The surface covered by this nanobody lay on a cyanobacterial acyltransferase, where one face of a helix ran beside a strand near the start of the chain and the loop at its end. It offered a mixture of charged, polar and nonpolar groups.

Target sequence: MQTAQDKKLRYQICCEKLPLAVYREVAAHLRQVEGVETGLIPQQSQHFDYTQSQVGGLWVEYSEQVNPGARQQVDRILAYYSDRFGPWEPS

Starting nanobody: EVQLVESGGGLVQTGDSLRLSCAASGSNDEIVLMAWFRQAPGKQRELVARVLLFSQKIYADFAKVRFTISRDTAKQTVYLQMSSLRPEDTAVYYCAVYQNRSSYWGQGTQVTVSS

Residues are numbered sequentially along each chain, not by an antibody scheme, and CDR1 to CDR3 are the nanobody's binding loops. Every structure and every effect on binding described here came from computation, not experiment. The starting nanobody, the first running best, could not be placed on the target with confidence.

## Design 1: E30I, R50F, F54K and R101Y

These edits replaced the binder's Glu30 in CDR1, Arg50 and Phe54 in CDR2, and Arg101 in CDR3, none of which had known contacts. Following the changes, the complex was predicted to be less stable. Its pose was also uncertain, so the comparison was tentative and no edit could be singled out.

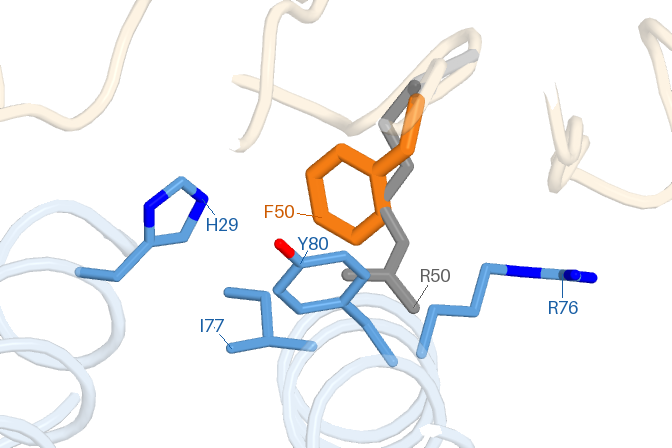
R50F near target His29, Arg76, Ile77 and Tyr80, with the old binder laid onto the new pose; in close-ups the old side chain is gray, the new one orange and target residues blue. These views use one predicted model apiece and draw its polar contacts as dashes; the text goes by what most predictions agree on, which may be fewer bonds.

## Design 2: Q56I

The binder's Gln56, a polar CDR2 residue with no established partner, became a branched hydrocarbon. With Q56I installed, the nanobody was expected to be an inferior binder. Neither version had a reliable pose, leaving the result doubtful and unexplained.

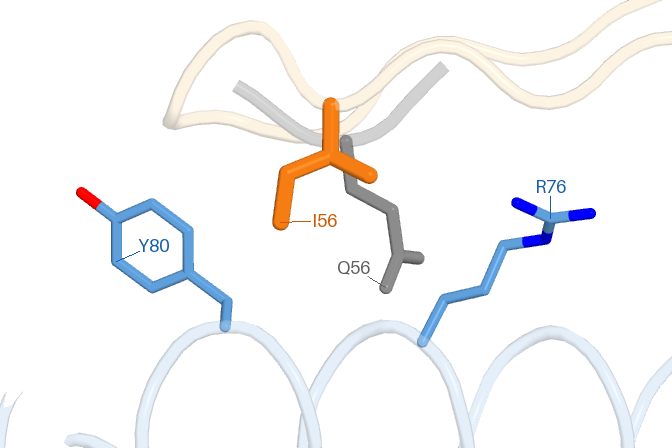
Q56I near target Arg76 and Tyr80, with the old binder laid onto the new pose.

## Design 3: L33I, L52F, S55A and R101P

The edits fell on the binder's Leu33 in CDR1, Leu52 and Ser55 in CDR2, and Arg101 in CDR3, whose contacts were likewise unknown. The variant's modelled grip on the target loosened, though again between two uncertain poses. The starting sequence remained the running best.

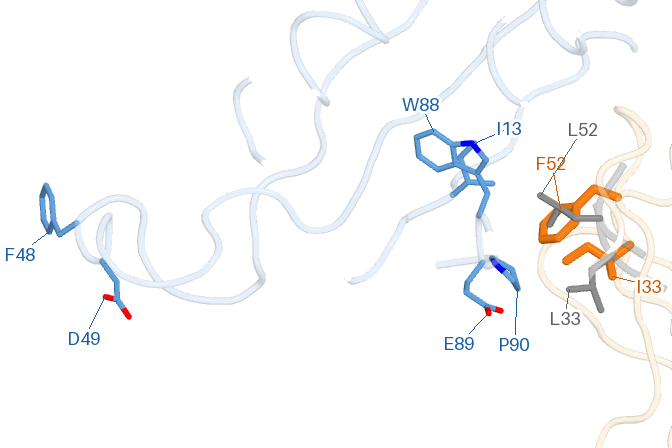
L52F and L33I with target Ile13, Phe48, Asp49, Trp88, Glu89 and Pro90.

## Design 4: F54Q, Q56I, Y98R and N100Q

This design changed the binder's Phe54 and Gln56 in CDR2 and Tyr98 and Asn100 in CDR3, all without defined partners. On this prediction, the edits together would make binding far stronger, and they were carried forward in a new running best.

A confident pose emerged. The binder's Gln54 rested against Arg71 and Asp75 of the target helix, its backbone hydrogen-bonding to Asp75, and Ile56 lay against target Asp75 and Leu78. In CDR3, Arg98 grazed target Pro90, while Gln100 brushed target Pro90 and Ser91. No single edit could claim the gain. Since Q56I alone had not helped, any benefit from it probably depended on its companions.

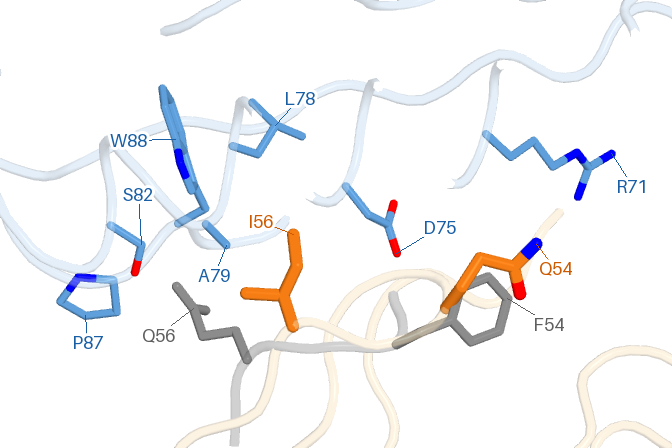
Q56I and F54Q with target Arg71, Asp75, Leu78, Ala79, Ser82, Pro87 and Trp88.

## Design 5: L53F

The binder's Leu53, in CDR2, had lain against Tyr11 on the target strand. The sequence containing L53F was predicted to bind far more loosely, and the edit was dropped. The pose became unreliable. Although aromatic rings often pair well, this space may have been unable to accommodate a broad, rigid phenylalanine.

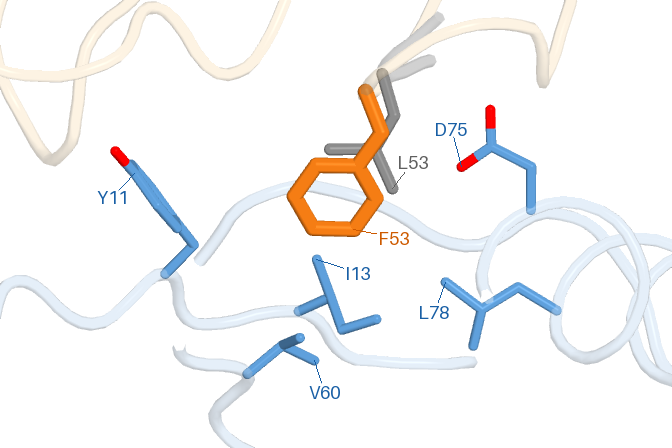
L53F with target Tyr11, Ile13, Val60, Asp75 and Leu78.

## Design 6: I58N

The binder's Ile58, also in CDR2, had touched Pro87 in the target's terminal loop. Following I58N, the computed complex was more stable, and this design became the running best.

Asn58 kept the proline contact and added a hydrogen bond to Ser82 of the target helix. Elsewhere, the binder's Gln100 gained a hydrogen bond to the backbone of target Gln12. The amide probably suited position 58 because it could engage a nearby hydroxyl, as isoleucine could not.

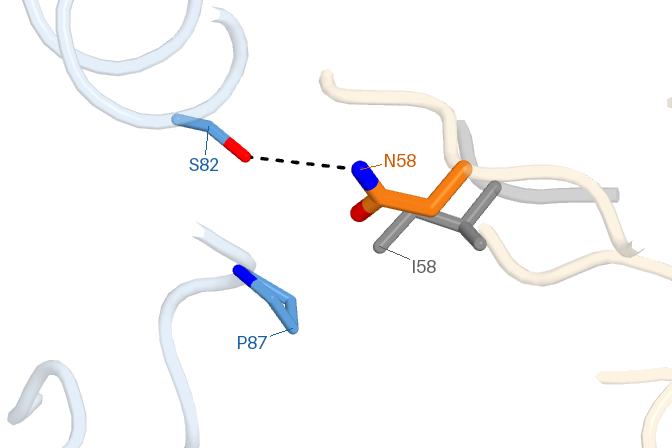
I58N with target Ser82 and Pro87.

## Design 7: L52F

The binder's Leu52, in CDR2, had nestled against target Trp88 and Pro90. With L52F installed, the nanobody was predicted to be a far inferior binder, so leucine stayed.

Phe52 retained both partners and reached target Ile13 and Glu89, while the binder's Val32 now met target Tyr11. However, the hydrogen bond from binder Asn58 to target Ser82 disappeared. The larger ring may have shifted the binder out of its best fit: touching more of the target did not mean fitting it better.

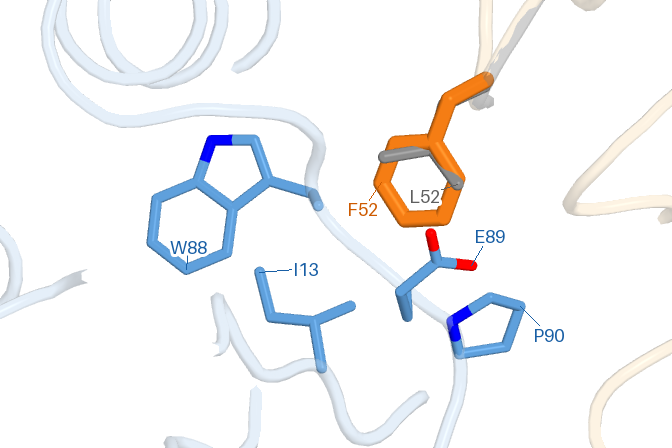
L52F with target Ile13, Trp88, Glu89 and Pro90.

## Design 8: Q54Y

The binder's Gln54 had leaned on target Arg71 and hydrogen-bonded through its own backbone to target Asp75. The predicted grip of the Q54Y variant loosened, and the edit was set aside.

Tyr54 preserved those interactions, added a hydrogen bond to Arg71 and pressed against Asp75. Yet the binder's Asn58 again lost its bond to target Ser82. A bulky ring here may have disturbed the seating of CDR2 along the helix, outweighing the local gains.

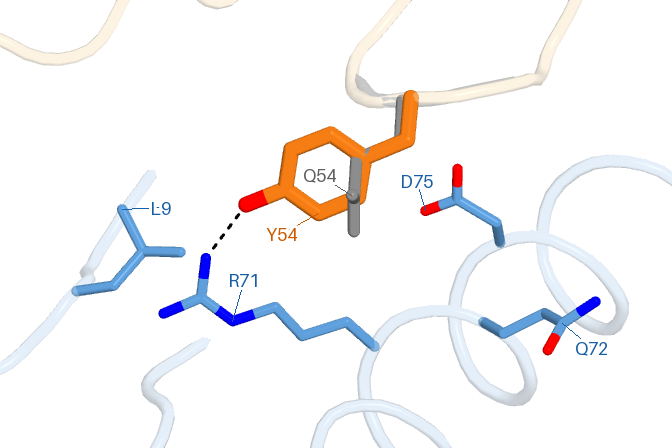
Q54Y with target Leu9, Arg71, Gln72 and Asp75.

## Design 9: L53V

This edit shortened the binder's Leu53, the neighbor of target Tyr11. On this prediction, L53V would make binding weaker, and it was not kept. Val53 still touched the tyrosine, but presumably filled the space less completely. Together with L53F, this suggested a site closely matched to leucine in size and shape.

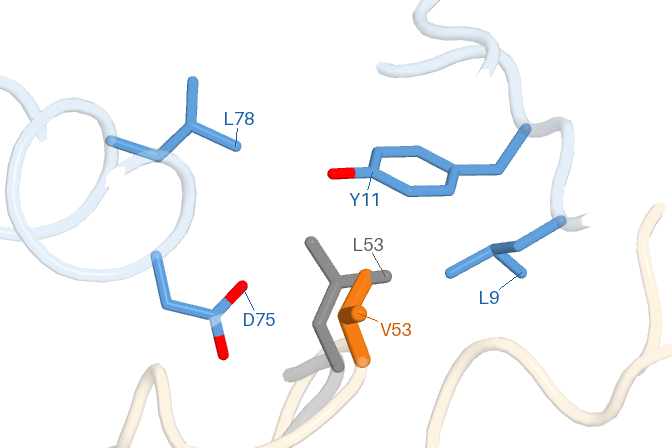
L53V with target Leu9, Tyr11, Asp75 and Leu78.

## Design 10: L52Y

Tyrosine replaced the binder's Leu52, which had sat against target Trp88 and Pro90. The sequence containing L52Y bound far more loosely in the model and was discarded. No dependable pose remained. As phenylalanine had also fared badly, the likely difficulty was aromatic bulk, perhaps compounded by a hydroxyl in nonpolar surroundings.

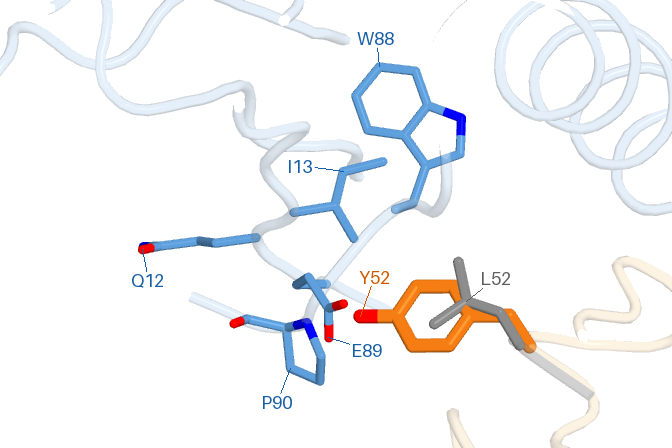
L52Y with target Gln12, Ile13, Trp88, Glu89 and Pro90.

## Design 11: V32L

The binder's Val32, in CDR1, had contacted target Pro90. Following V32L, the complex was predicted to be more stable, and the edit joined the running best.

Leu32 held on to Pro90 and also reached target Tyr11. One extra carbon apparently let it span the gap between the target's strand and terminal loop, covering nonpolar surface on both.

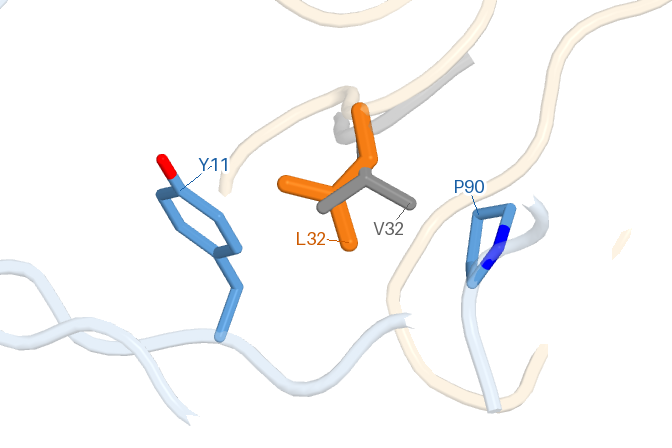
V32L with target Tyr11 and Pro90.

## Design 12: R98Q

In the running best, the binder's Arg98 in CDR3 lay against target Pro90 and hydrogen-bonded to its backbone. With R98Q installed, the nanobody was expected to be a roughly equivalent binder, and arginine was retained. Gln98 kept the contact without the hydrogen bond, suggesting that neither that bond nor the positive charge contributed much.

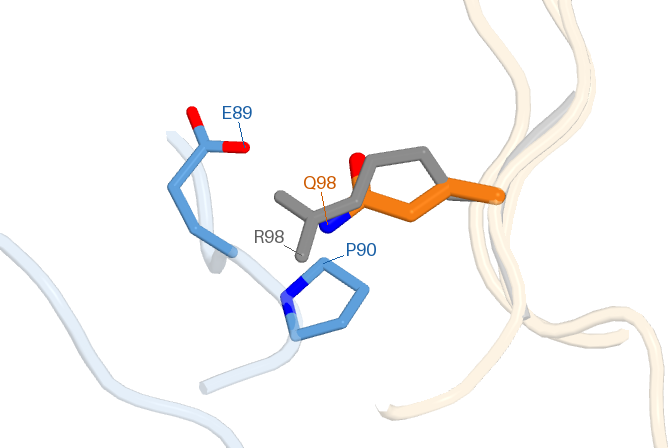
R98Q with target Glu89 and Pro90.

## Design 13: L32F, R50K, L52V and L53R

The binder's Leu32, Leu52 and Leu53 had together covered target Tyr11, Trp88 and Pro90. Its Arg50 had formed a salt bridge with target Glu89 and a hydrogen bond to the backbone of target Trp88. The variant's computed grip loosened greatly, and none of the edits was kept.

The binder could no longer be placed reliably. Reshaping the nonpolar cluster, putting a charge in it and replacing arginine's branched hydrogen-bonding tip could each have contributed, but their effects were inseparable.

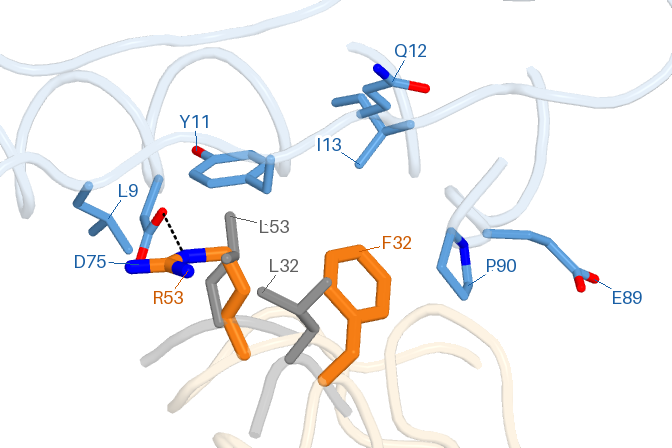
L32F and L53R with target Leu9, Tyr11, Gln12, Ile13, Asp75, Glu89 and Pro90.

## Design 14: R50Y, L52N, I56Y and R101I

The binder's Arg50 and Leu52 had held the target's terminal loop, and Ile56 had lain across target Asp75, Leu78 and Ala79. Binder Arg101 had no consistent partner. On this prediction, the edits would make binding far weaker, and the running best stood.

The pose was again uncertain. Tyr50 could not supply a salt bridge, Asn52 brought polarity to a nonpolar contact, and Tyr56 added bulk, but which mattered most was unknown.

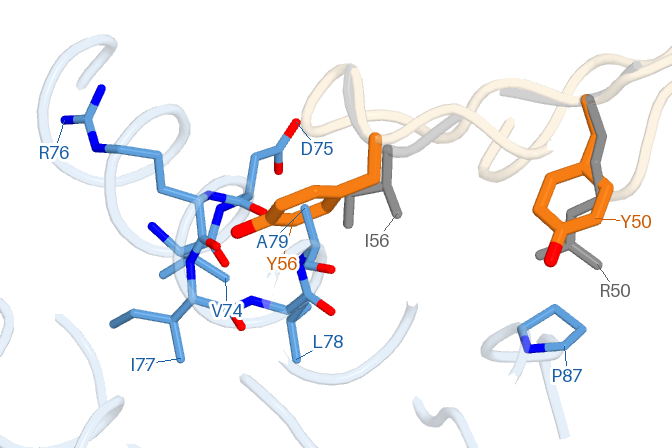
R50Y and I56Y with target Val74, Asp75, Arg76, Ile77, Leu78, Ala79 and Pro87, the variant laid onto the earlier design's pose.

## Design 15: I56E

An acid replaced the binder's Ile56, which had covered Asp75, Leu78 and Ala79 on the target helix. The sequence containing I56E was predicted to bind more loosely and was not adopted.

Glu56 still touched Ala79 but left Asp75 and Leu78 for target Ser82 and Trp88, hydrogen-bonding to the serine and to the tryptophan's backbone. The binder's Leu33 gained contact with target Pro90, while its Gln54 lost contact with target Arg71. The carboxylate may have turned away from the like-charged Asp75, with the new bonds failing to repay the lost nonpolar packing.

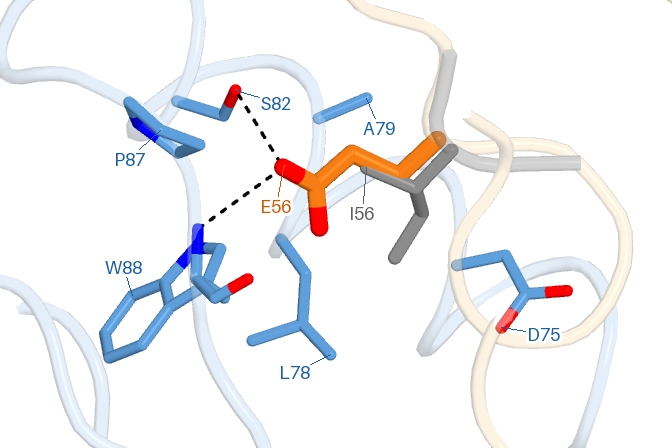
I56E with target Asp75, Leu78, Ala79, Ser82, Pro87 and Trp88.

## Design 16: E30D, Q54Y, I56Y and Q100T

The binder's Glu30 had touched target Leu9 and formed a salt bridge with target Arg71. Its Gln54 and Ile56 had lined the helix, and its Gln100 had lain against target Gln12, bonding to that residue's backbone. Following these edits, the modelled complex was far less stable, and all were discarded.

No trustworthy pose was found. Q54Y had already been unfavorable alone; a second tyrosine and shorter side chains at positions 30 and 100 may have added to the cost.

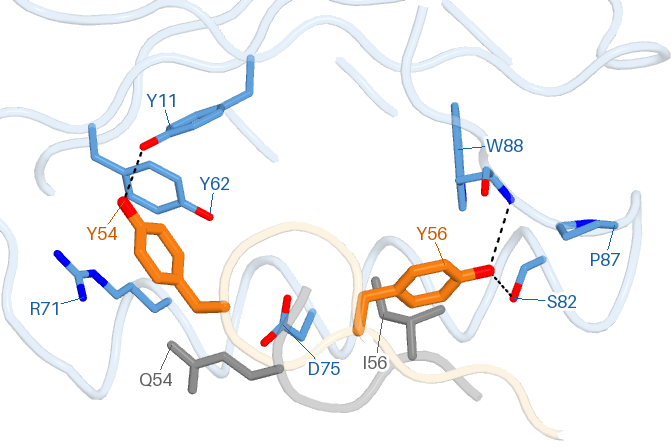
I56Y and Q54Y with target Tyr11, Tyr62, Arg71, Asp75, Ser82, Pro87 and Trp88.

## Design 17: E30R

This edit reversed the charge of the binder's Glu30, the partner of target Leu9 and Arg71. With E30R installed, the nanobody was predicted to be a roughly equivalent binder, and glutamate stayed. Arg30 still touched Leu9 but placed a positive charge close to Arg71. The contacts did not explain this tolerance, although salt bridges exposed to water often contribute little.

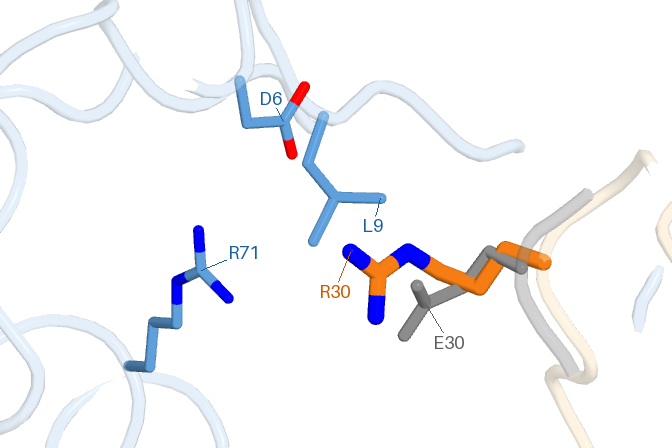
E30R with target Asp6, Leu9 and Arg71.

## What the target wanted from a binder

The best overall was design 11, carrying V32L, F54Q, Q56I, I58N, Y98R and N100Q. It had a confident modelled interface and was predicted to bind far more strongly than the starting nanobody.

Final nanobody: EVQLVESGGGLVQTGDSLRLSCAASGSNDEILLMAWFRQAPGKQRELVARVLLQSIKNYADFAKVRFTISRDTAKQTVYLQMSSLRPEDTAVYYCAVRQQRSSYWGQGTQVTVSS

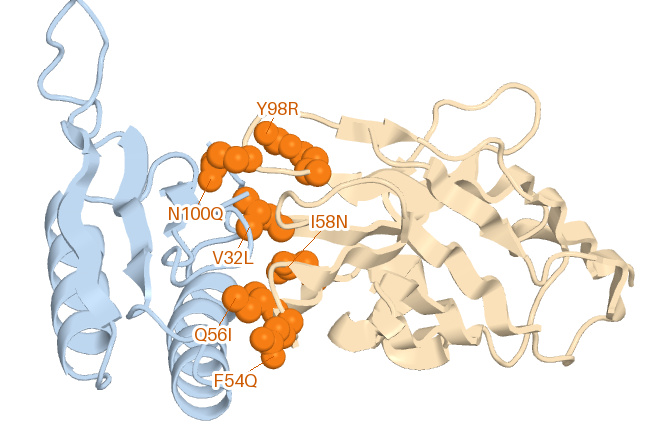
The whole final complex, with the target pale blue, the binder pale orange and side chains that differ from the start as orange spheres.

The predictions favored leucines at binder positions 32, 52 and 53, fitted against target Tyr11, Trp88 and Pro90. Along the target helix, they favored binder Gln54 beside Arg71, nonpolar Ile56 over Leu78 and Ala79, and the amide of Asn58 within reach of Ser82.

Further polar links ran from binder Arg50 to target Trp88 and Glu89, from binder Ser55 to target Asp75, and from binder Gln100 to target Gln12, though none of these positions was edited alone. Binder positions 30 and 98 were more forgiving, accepting arginine and glutamine respectively with little predicted change.

The predictions argued against aromatic rings at binder positions 52, 53 and 54, the smaller valine at 53, and an acid at 56. Above all, they favored side chains that fitted their own site while preserving the contacts around them.